Nanobody variants against a YCII-related protein

A tyrosine projects from a helix of the target, a YCII-related domain-containing protein from Actinomycetes, its ring set among aliphatic and acidic side chains. The nanobody variants described here were modelled against that surface. Structures and outcomes alike were computed, and none was checked by experiment.

Target sequence: MFVVLLQYTAPESEIDAQLVDHYEWVTQHYDAGDFIAAGHRHPRSGAVIIARAMSRGRLDAILATDPFALHKLVRYEVIEFQALRTIPELAKYADPLTPAAHK

Starting nanobody: QLQLVESGGGLVQAGGSLRLSCTASGSVNLIGWFRQGPGKEREFVANINLDSGSIYYADSVKGRFTISRDNAKNTLYLQMNSLKSEDTAVYYCAALSLSLGPIPVWGKGTRVTVSS

Predicted complex (target, then binder):
């Protein structure tokens, strides 16, 4: 599972100019099942995306198509973690524990 | 559901003017105009952030296009002056309402054709 932090590196007016296209991109990947959750940071400084488990290369390819990336408006920080425990509603997103070797 | 209805498109000669309208059926935080020319990708034209009042124009239209609004009618206007053949496109109104979720809403578009 990934936490993707977006930090705005451009003026608010440039961010706003791409905001509609950015949220359309988010919706596309949300509907495709790549993103579990997404939202803006408070106070307004960027965004947070929670992505389901995938290869890092696939995630990087998805992020490269973000309108914010295409217009160089943000810096990305990607934190991969094992989702060893979730609430029941999110159990399908938990990372499977490595099963013990068959002994 | 939030709906956007555009109007005001048409055929105009180069150097002429048109005014586009976009009426929103509900409250929005960010509203503006995009356009898609023949064989081109959709591009940003101009918007207003209704929370801050900030207006932003793409460089290609700055000085020629002006956003205004009528809050009583919940309507955004795009005044397009000194039109060029490069301005030929379908113009779309788009908006975000953070209270309804940050999913963009699009109008159906209105066609603007600038003839030489």
């Amino acid at each position: 599972m990934f936490v993707v932090l977006l930090q705005y590196t451009a003026p608010e007016s440039e961010i706003d100019a791409q905001l509609v296209d950015h949220y359309e991109w988010v919706t596309q990947h949300y509907d495709a099942g790549d993103f579990i959750a997404a939202g803006h940071r408070h106070p307004r400084s960027g965004a947070v995306i929670i992505a389901r488990a995938m290869s890092r290369g696939r995630l990087d390819a998805i992020l490269a198509t973000d309108p914010f990336a295409l217009h160089k408006l943000v810096r990305y920080e990607v934190i991969e973690f094992q989702a060893l425990r979730t609430i029941p509603e999110l159990a399908k997103y938990a990372d499977p524990l490595t099963p013990a070797a068959h002994k | 559901q939030l709906q956007l209805v555009e109007s005001g498109g048409g055929l105009v000669q180069a150097g002429g003017s048109l005014r586009l309208s976009c009426t929103a059926s509900g409250s929005v935080n960010l509203i503006g105009w995009f356009r898609q020319g023949p064989g081109k990708e959709r591009e940003f034209v101009a918007n207003i952030n209704l929370d801050s009042g900030s207006i932003y124009y793409a460089d290609s239209v700055k000085g020629r296009f002006t956003i205004s609004r009528d809050n009583a009618k919940n309507t955004l206007y795009l005044q397009m002056n000194s039109l060029k053949s490069e301005d030929t496109a379908v113009y779309y109104c788009a908006a975000l309402s953070l209270s309804l979720g940050p999913i963009p809403v699009w109008g159906k578009g209105t066609r603007v054709t600038v003839s030489s």

Numbering is sequential along each chain and follows no antibody scheme. In the starting model the tyrosine, target Tyr23, was met by binder Leu96, Pro102 and Pro104. One helical turn away, target Val20 lay against binder Phe34, Ala94, Leu96, Pro104 and Trp106. Binder Asn47 and Asn49 hydrogen-bonded to target Asp16, while binder Arg42 formed salt bridges with target Asp21 and Glu24. Each round edited the template, meaning the best nanobody up to that point.

Round 1. Tyr56→Val/Pro102→Ile came out ahead in the prediction and became the template. Tyr56, just past the binder's CDR2 loop, had rested on target Ser13 and Ala17, and the smaller valine kept only Ser13. In CDR3, isoleucine took over the proline's contact with target Tyr23. Neither residue found a new partner, so the contacts did not explain the gain, and neither edit could be credited alone.

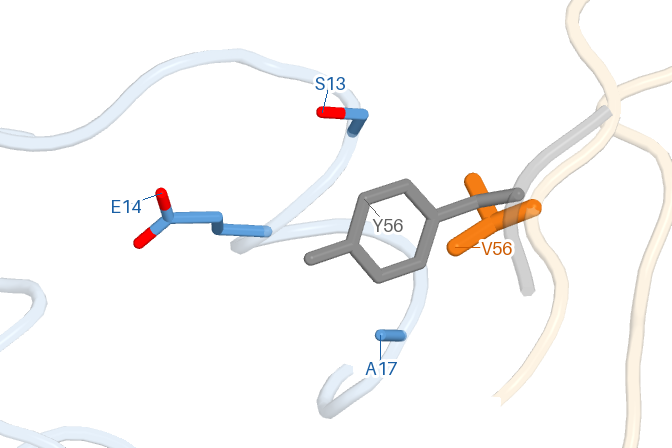
Tyr56→Val, with the old side chain in gray, the new one in orange, and target Ser13, Glu14 and Ala17 in blue. In every panel, a dashed line is a polar contact in that particular model; the discussion ignores those that don't recur across predictions.

Round 2. With Asn49→Leu, predicted affinity fell, and the edit was dropped. The CDR2 asparagine had hydrogen-bonded to target Asp16. Leucine could only lie against that residue, and binder Leu30 lost its own contact with it. Covering a carboxylate with hydrocarbon while removing its hydrogen-bond donor was the likely cost.

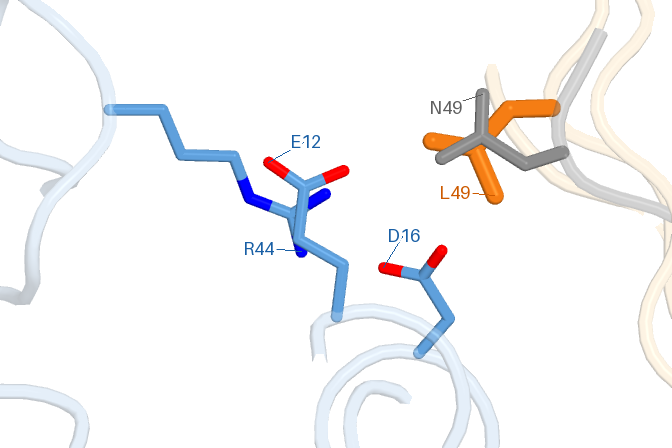
Asn49→Leu beside target Glu12, Asp16 and Arg44.

Round 3. Leu96→Trp was predicted to destabilize the complex severely. Near the start of CDR3, the leucine had fitted against target Leu19, Val20 and Tyr23, the hydrophobic middle of the helix face. The variant could not be placed reliably on the target, so no new contacts could be read. The indole was probably too large for that seat, and the template kept leucine.

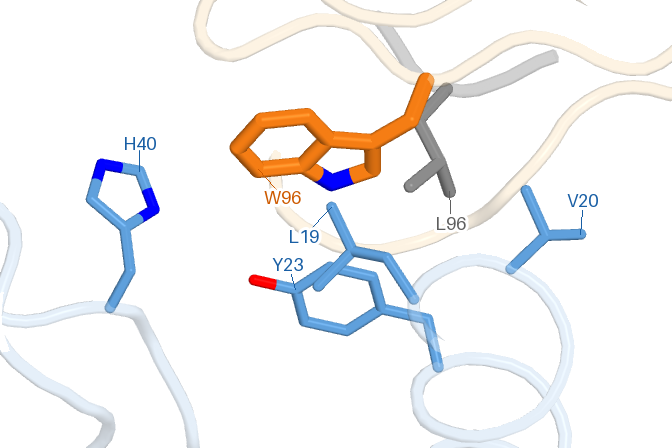
Leu96→Trp with target Leu19, Val20, Tyr23 and His40.

Round 4. Ile102→Phe/Pro104→His came out far behind in the prediction and was discarded. Binder Ile102 had touched target Tyr23, while Pro104 had spanned target Val20, Tyr23 and Glu24. With both replaced, the model found no dependable binding arrangement. Two aromatic rings may have crowded the helix, or CDR3 may have missed the proline's backbone constraint; the paired edits left this open.

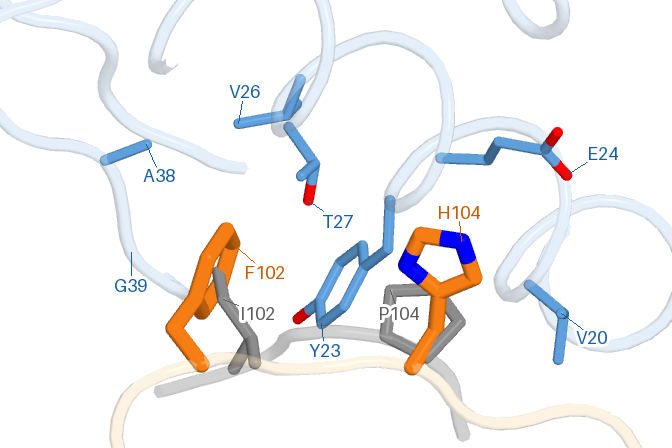
Ile102→Phe/Pro104→His near target Val20, Tyr23, Glu24 and Thr27.

Round 5. Leu98→Trp increased predicted affinity and was carried forward. Although this CDR3 leucine had reached target His40 in the starting model, it had no consistent partner in the current template. Tryptophan lay against both Leu19 and His40 of the target. Its broad ring apparently bridged a gap between the helix and the strand that leucine was too small to fill.

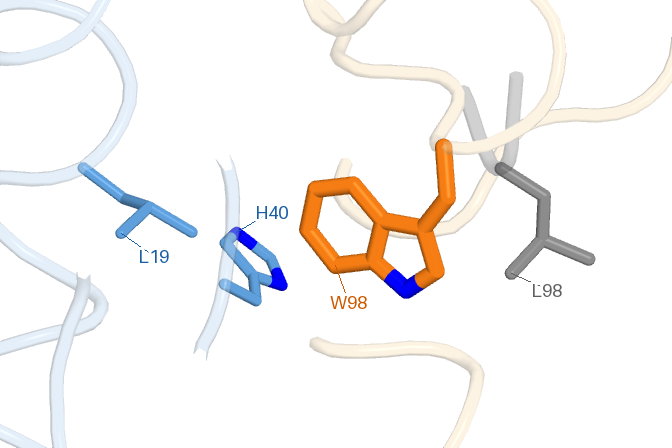
Leu98→Trp alongside target Leu19 and His40.

Round 6. After Asn47→Tyr/Ile102→Tyr, predicted affinity fell steeply, and the template stood. Binder Asn47 had hydrogen-bonded to the backbone of target Asp16; tyrosine bonded to the backbone of target Ser13 instead and leaned on Asp16 and Ala17. Binder Tyr102 kept target Tyr23 and added His40. Meanwhile binder Trp98 lost target His40 and binder Pro104 lost target Val20, suggesting that the new rings made their contacts by displacing better ones.

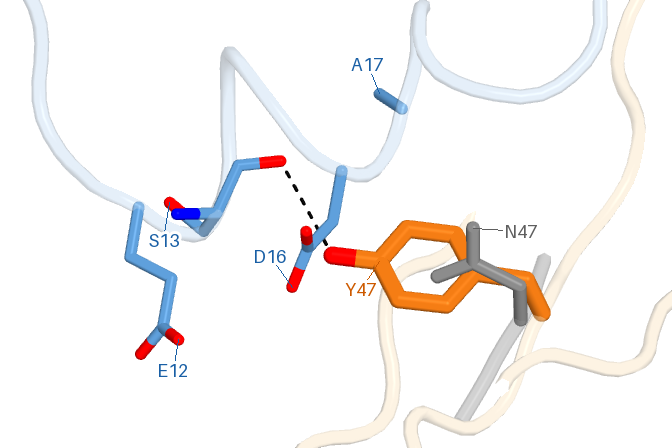
Asn47→Tyr with target Glu12, Ser13, Asp16 and Ala17.

Round 7. Ile102→Gly was predicted to stabilize the complex and entered the template. Isoleucine had sat against target Tyr23, which glycine only grazed, but binder Trp98 now reached that tyrosine too. Removing the side chain probably gave the indole room, or let the loop bend to bring it closer. A residue can touch the target and still obstruct a more useful neighbour.

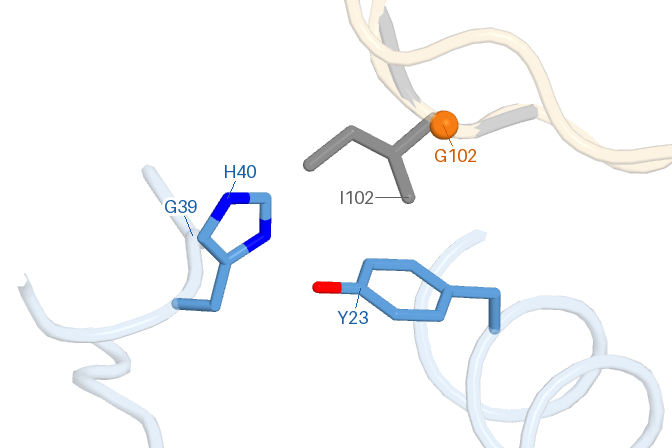
Ile102→Gly near target Tyr23, Gly39 and His40.

Round 8. Leu30→Tyr/Ser54→Thr came out behind in the prediction and was not kept. In CDR1, tyrosine preserved the leucine's packing against target Asp16 and Leu19 and added hydrogen bonds to target Asp16 and Arg44. Binder position 54 stayed peripheral, skimming target Glu12 as well as Asp16. Binder Asn49, however, no longer packed against Asp16. The new bonds may not have repaid that disturbance and the cost of shedding water, though neither edit was tested alone.

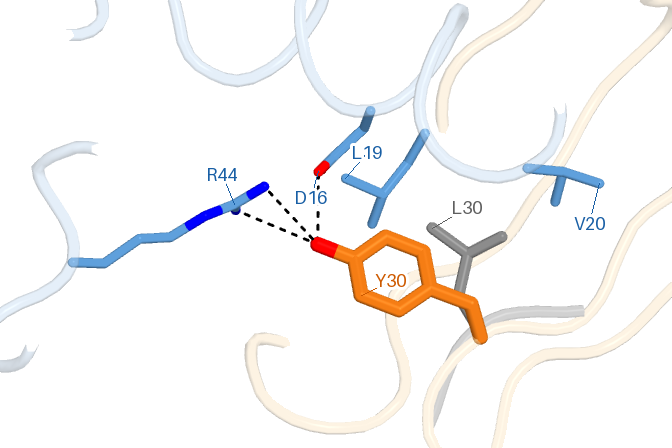
Leu30→Tyr beside target Asp16, Leu19, Val20 and Arg44.

Round 9. With Gly102→Glu, predicted affinity decreased sharply, so glycine stayed. Where glycine had hardly met the target, glutamate packed against target Tyr23 and His40 and hydrogen-bonded to both, and binder Asn49 gained a bond to target Glu12. Yet binder Trp98 lost Tyr23, the contact acquired in round 7. This supported the idea that a side chain at 102 competed with the tryptophan, and partly burying a charge may have added to the penalty.

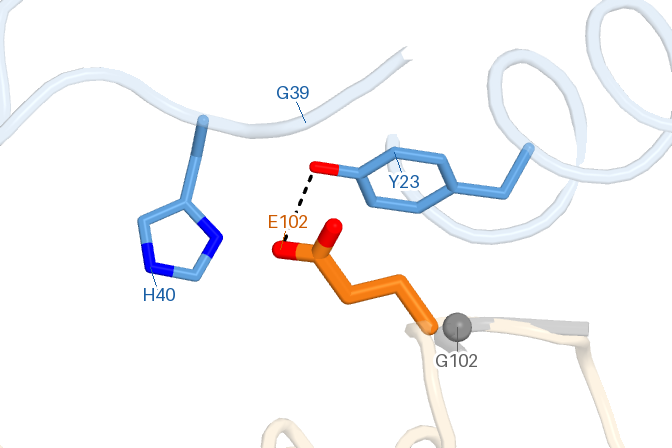
Gly102→Glu with target Tyr23, Gly39 and His40.

Round 10. Asn47→Phe was predicted to destabilize the complex and was set aside. The hydrogen bond to the backbone of target Asp16 gave way to packing against target Val20. Binder Phe34 and Val56 picked up target Asp21 and Ala17 respectively, while binder Leu30 lost target Leu19. The ring seemed to shift the helix in its seat, with the added packing a poor exchange for the small polar anchor.

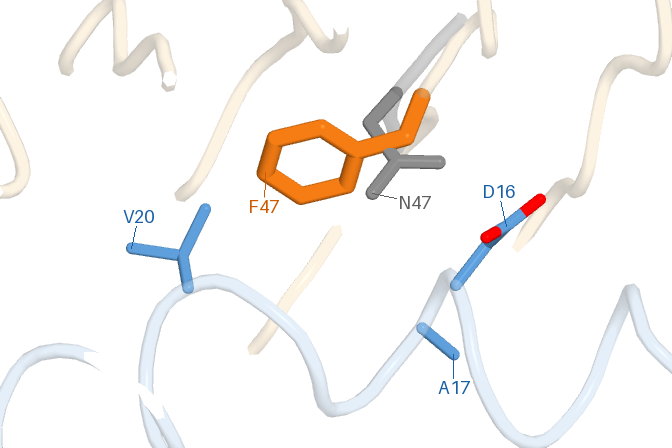
Asn47→Phe near target Asp16, Ala17 and Val20.

Round 11. Asn49→Trp/Pro104→Asn finished far behind the template in the prediction and was dropped. The edits removed both the amide that bonded to target Asp16 and the compact ring that covered target Val20, Tyr23 and Glu24. No trustworthy placement emerged, so the new side chains had no interpretable contacts. Either loss could have been responsible.

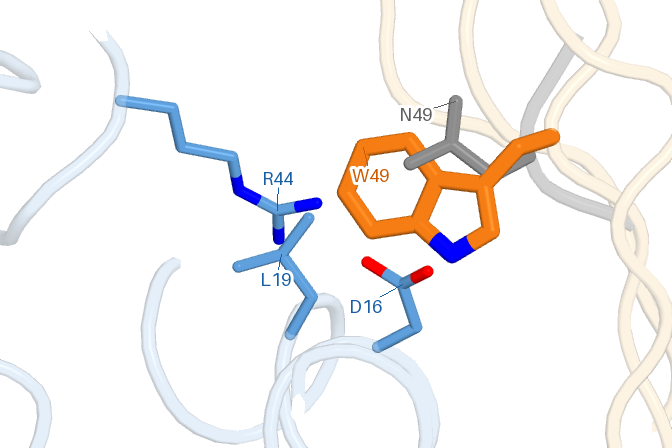
Asn49→Trp, laid onto the earlier design's pose, with target Asp16, Leu19 and Arg44.

Round 12. Val56→Leu/Leu96→Val brought a large fall in predicted affinity, and neither edit was retained. Leucine at 56 held target Ser13 and regained Ala17. Valine at 96, one carbon shorter than its predecessor, lost target Tyr23 and only brushed Leu19 and Val20. An underfilled hydrophobic centre was the more plausible cause, although the pairing prevented a firm assignment.

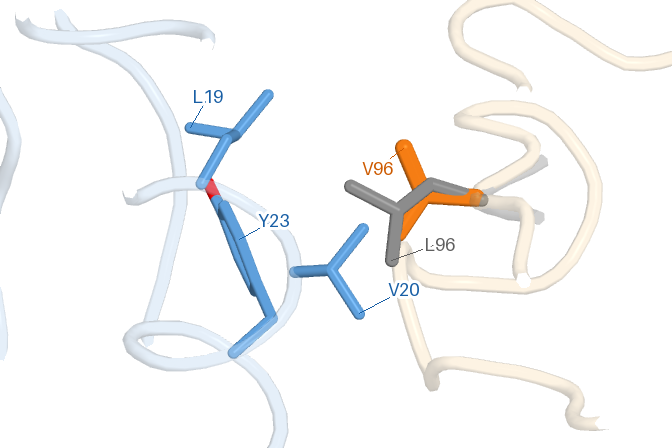
Leu96→Val opposite target Leu19, Val20 and Tyr23.

Round 13. Leu96→Trp, now on a template carrying Trp98 and Gly102, again came out far behind in the prediction. This time the contacts could be read. Tryptophan reached target Leu19 and Tyr23 but missed Val20, which leucine had covered. Binder Trp98 lost both Leu19 and Tyr23, and binder Asn49 lost its packing against target Asp16. The two indoles appeared to compete for one patch, and Leu96 remained.

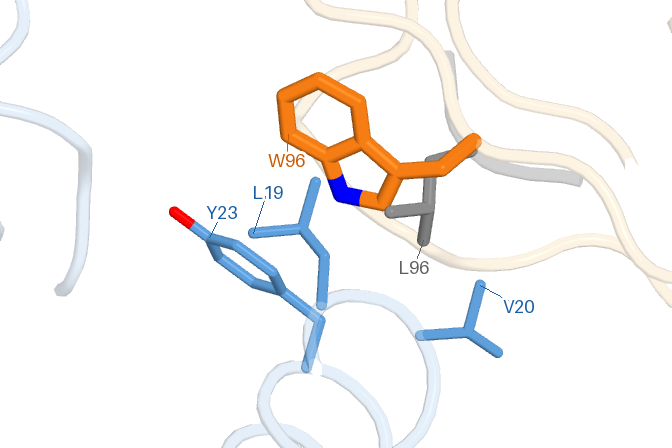
Leu96→Trp beside target Leu19, Val20 and Tyr23.

Round 14. Leu30→Ile/Val56→Phe was predicted to destabilize the complex strongly, leaving the template unchanged. Isoleucine, which branches closer to the backbone than leucine, kept target Leu19 but gave up Asp16. Phenylalanine added target Ala17 to the Ser13 contact, much like the original Tyr56. These modest changes did not readily account for so large a loss.

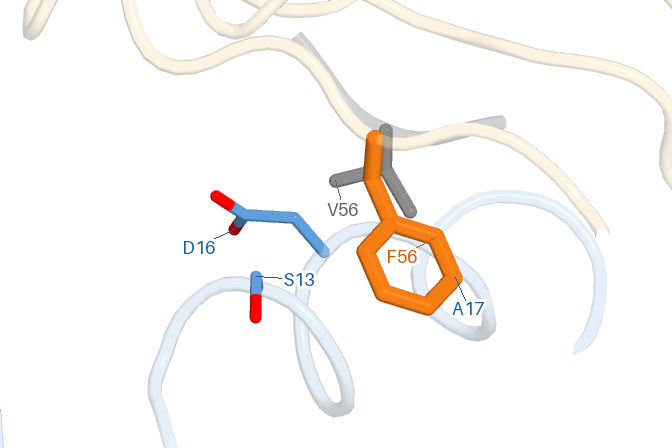
Val56→Phe with target Ser13, Asp16 and Ala17.

Round 15. Ile103→Ser left predicted affinity about level, and the template kept isoleucine. This CDR3 residue had scarcely reached target Thr27, at the edge of the site, whereas serine hydrogen-bonded to it. A bond at the rim probably just replaces those that both hydroxyls would otherwise make with water.

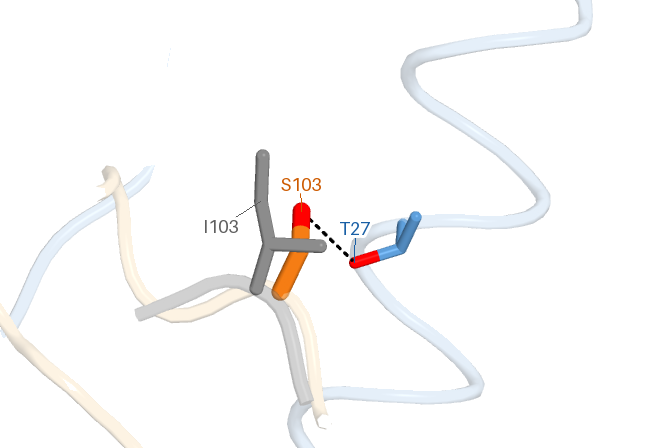
Ile103→Ser next to target Thr27.

Round 16. With Pro104→Lys, predicted affinity fell a long way, and proline was retained. Its ring had nestled against target Val20, Tyr23 and Glu24. Lysine might in principle have paired with the glutamate, but the model could not settle on a bound arrangement. As a single edit, this implicated position 104 directly, and suggested that losing the proline's shape or rigidity had also contributed in rounds 4 and 11.

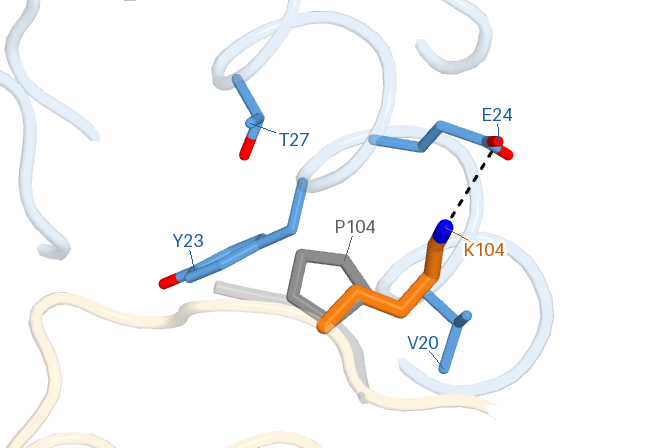
Pro104→Lys near target Val20, Tyr23, Glu24 and Thr27.

Round 17. Asn49→Arg came out roughly even in the prediction and was not adopted. In place of the asparagine's hydrogen bond to target Asp16, arginine formed salt bridges with target Glu12 and Asp16. It also lay against the like-charged target Arg44, and binder Leu30 lost Asp16, so gains and costs plausibly cancelled. Unlike the leucine of round 2, arginine still offered the aspartate a polar partner.

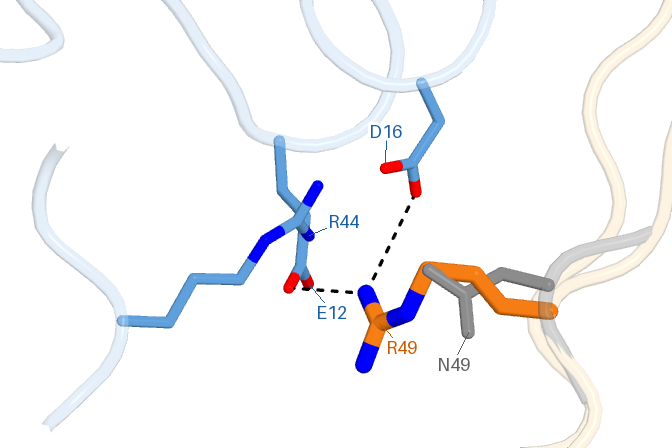
Asn49→Arg among target Glu12, Asp16 and Arg44.

Round 18. Asn47→Tyr/Ile103→Asn decreased predicted affinity greatly and was discarded. Tyrosine packed against and hydrogen-bonded to target Asp16, but the asparagine's bond to its backbone was gone, as was the packing from binder Asn49. Binder Asn103 bonded to and rested on target Thr27, which isoleucine had merely skimmed. Since a polar residue at 103 had been neutral and a ring at 47 unfavorable on its own, the tyrosine was the likelier cause.

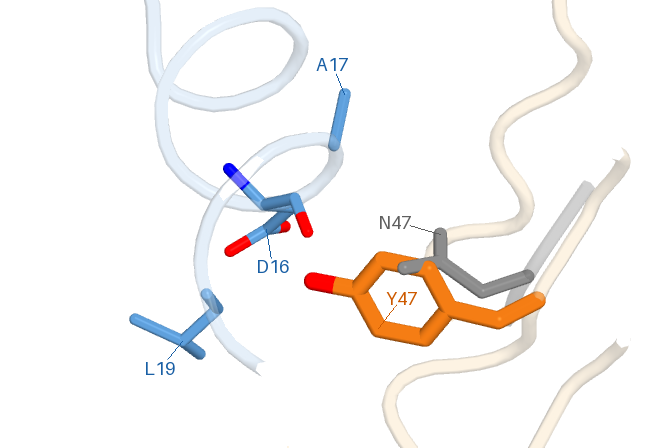
Asn47→Tyr beside target Asp16, Ala17 and Leu19.

The best design overall was the template from round 7, which differed from the start by Tyr56→Val/Leu98→Trp/Pro102→Gly. It came out far ahead of the starting nanobody in the prediction, with a confidently modelled interface.

Final nanobody: QLQLVESGGGLVQAGGSLRLSCTASGSVNLIGWFRQGPGKEREFVANINLDSGSIVYADSVKGRFTISRDNAKNTLYLQMNSLKSEDTAVYYCAALSWSLGGIPVWGKGTRVTVSS

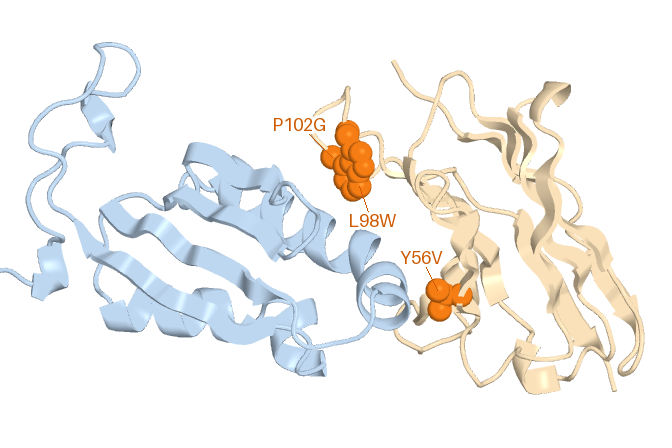
The whole final complex, with the target in pale blue, the binder in pale orange, and the side chains that differ from the start as orange spheres.

Taken together, the predictions favored a closely fitted hydrophobic cover over target Leu19, Val20 and Tyr23. On the binder, that meant leucine at 96, proline at 104 and a broad aromatic, tryptophan, at 98, reaching across to target His40. Glycine at 102 appeared to leave that tryptophan room to meet Tyr23. Binder Phe34 and Trp106 completed the cover on target Val20, binder Phe44 rested on target Ala17, and binder Arg42 paired with target Asp21 and Glu24, though none of these was varied.

Around target Asp16, the predictions favored polar partners on the binder: a small amide at 47 for the backbone, and a hydrogen-bond donor at 49, where asparagine and arginine fared alike. Leucine at 30 and valine at 56 belonged to the best combination, but these positions were changed only in paired edits. Position 103 accepted either isoleucine or serine.

The changes to avoid in the binder were an aromatic ring at 47, a hydrophobic residue at 49, tryptophan or probably a shorter side chain at 96, a large or acidic side chain at 102, and replacement of Pro104. Extra hydrogen bonds and salt bridges brought no predicted gain when they sat at the rim or came with a loss of neighbouring packing.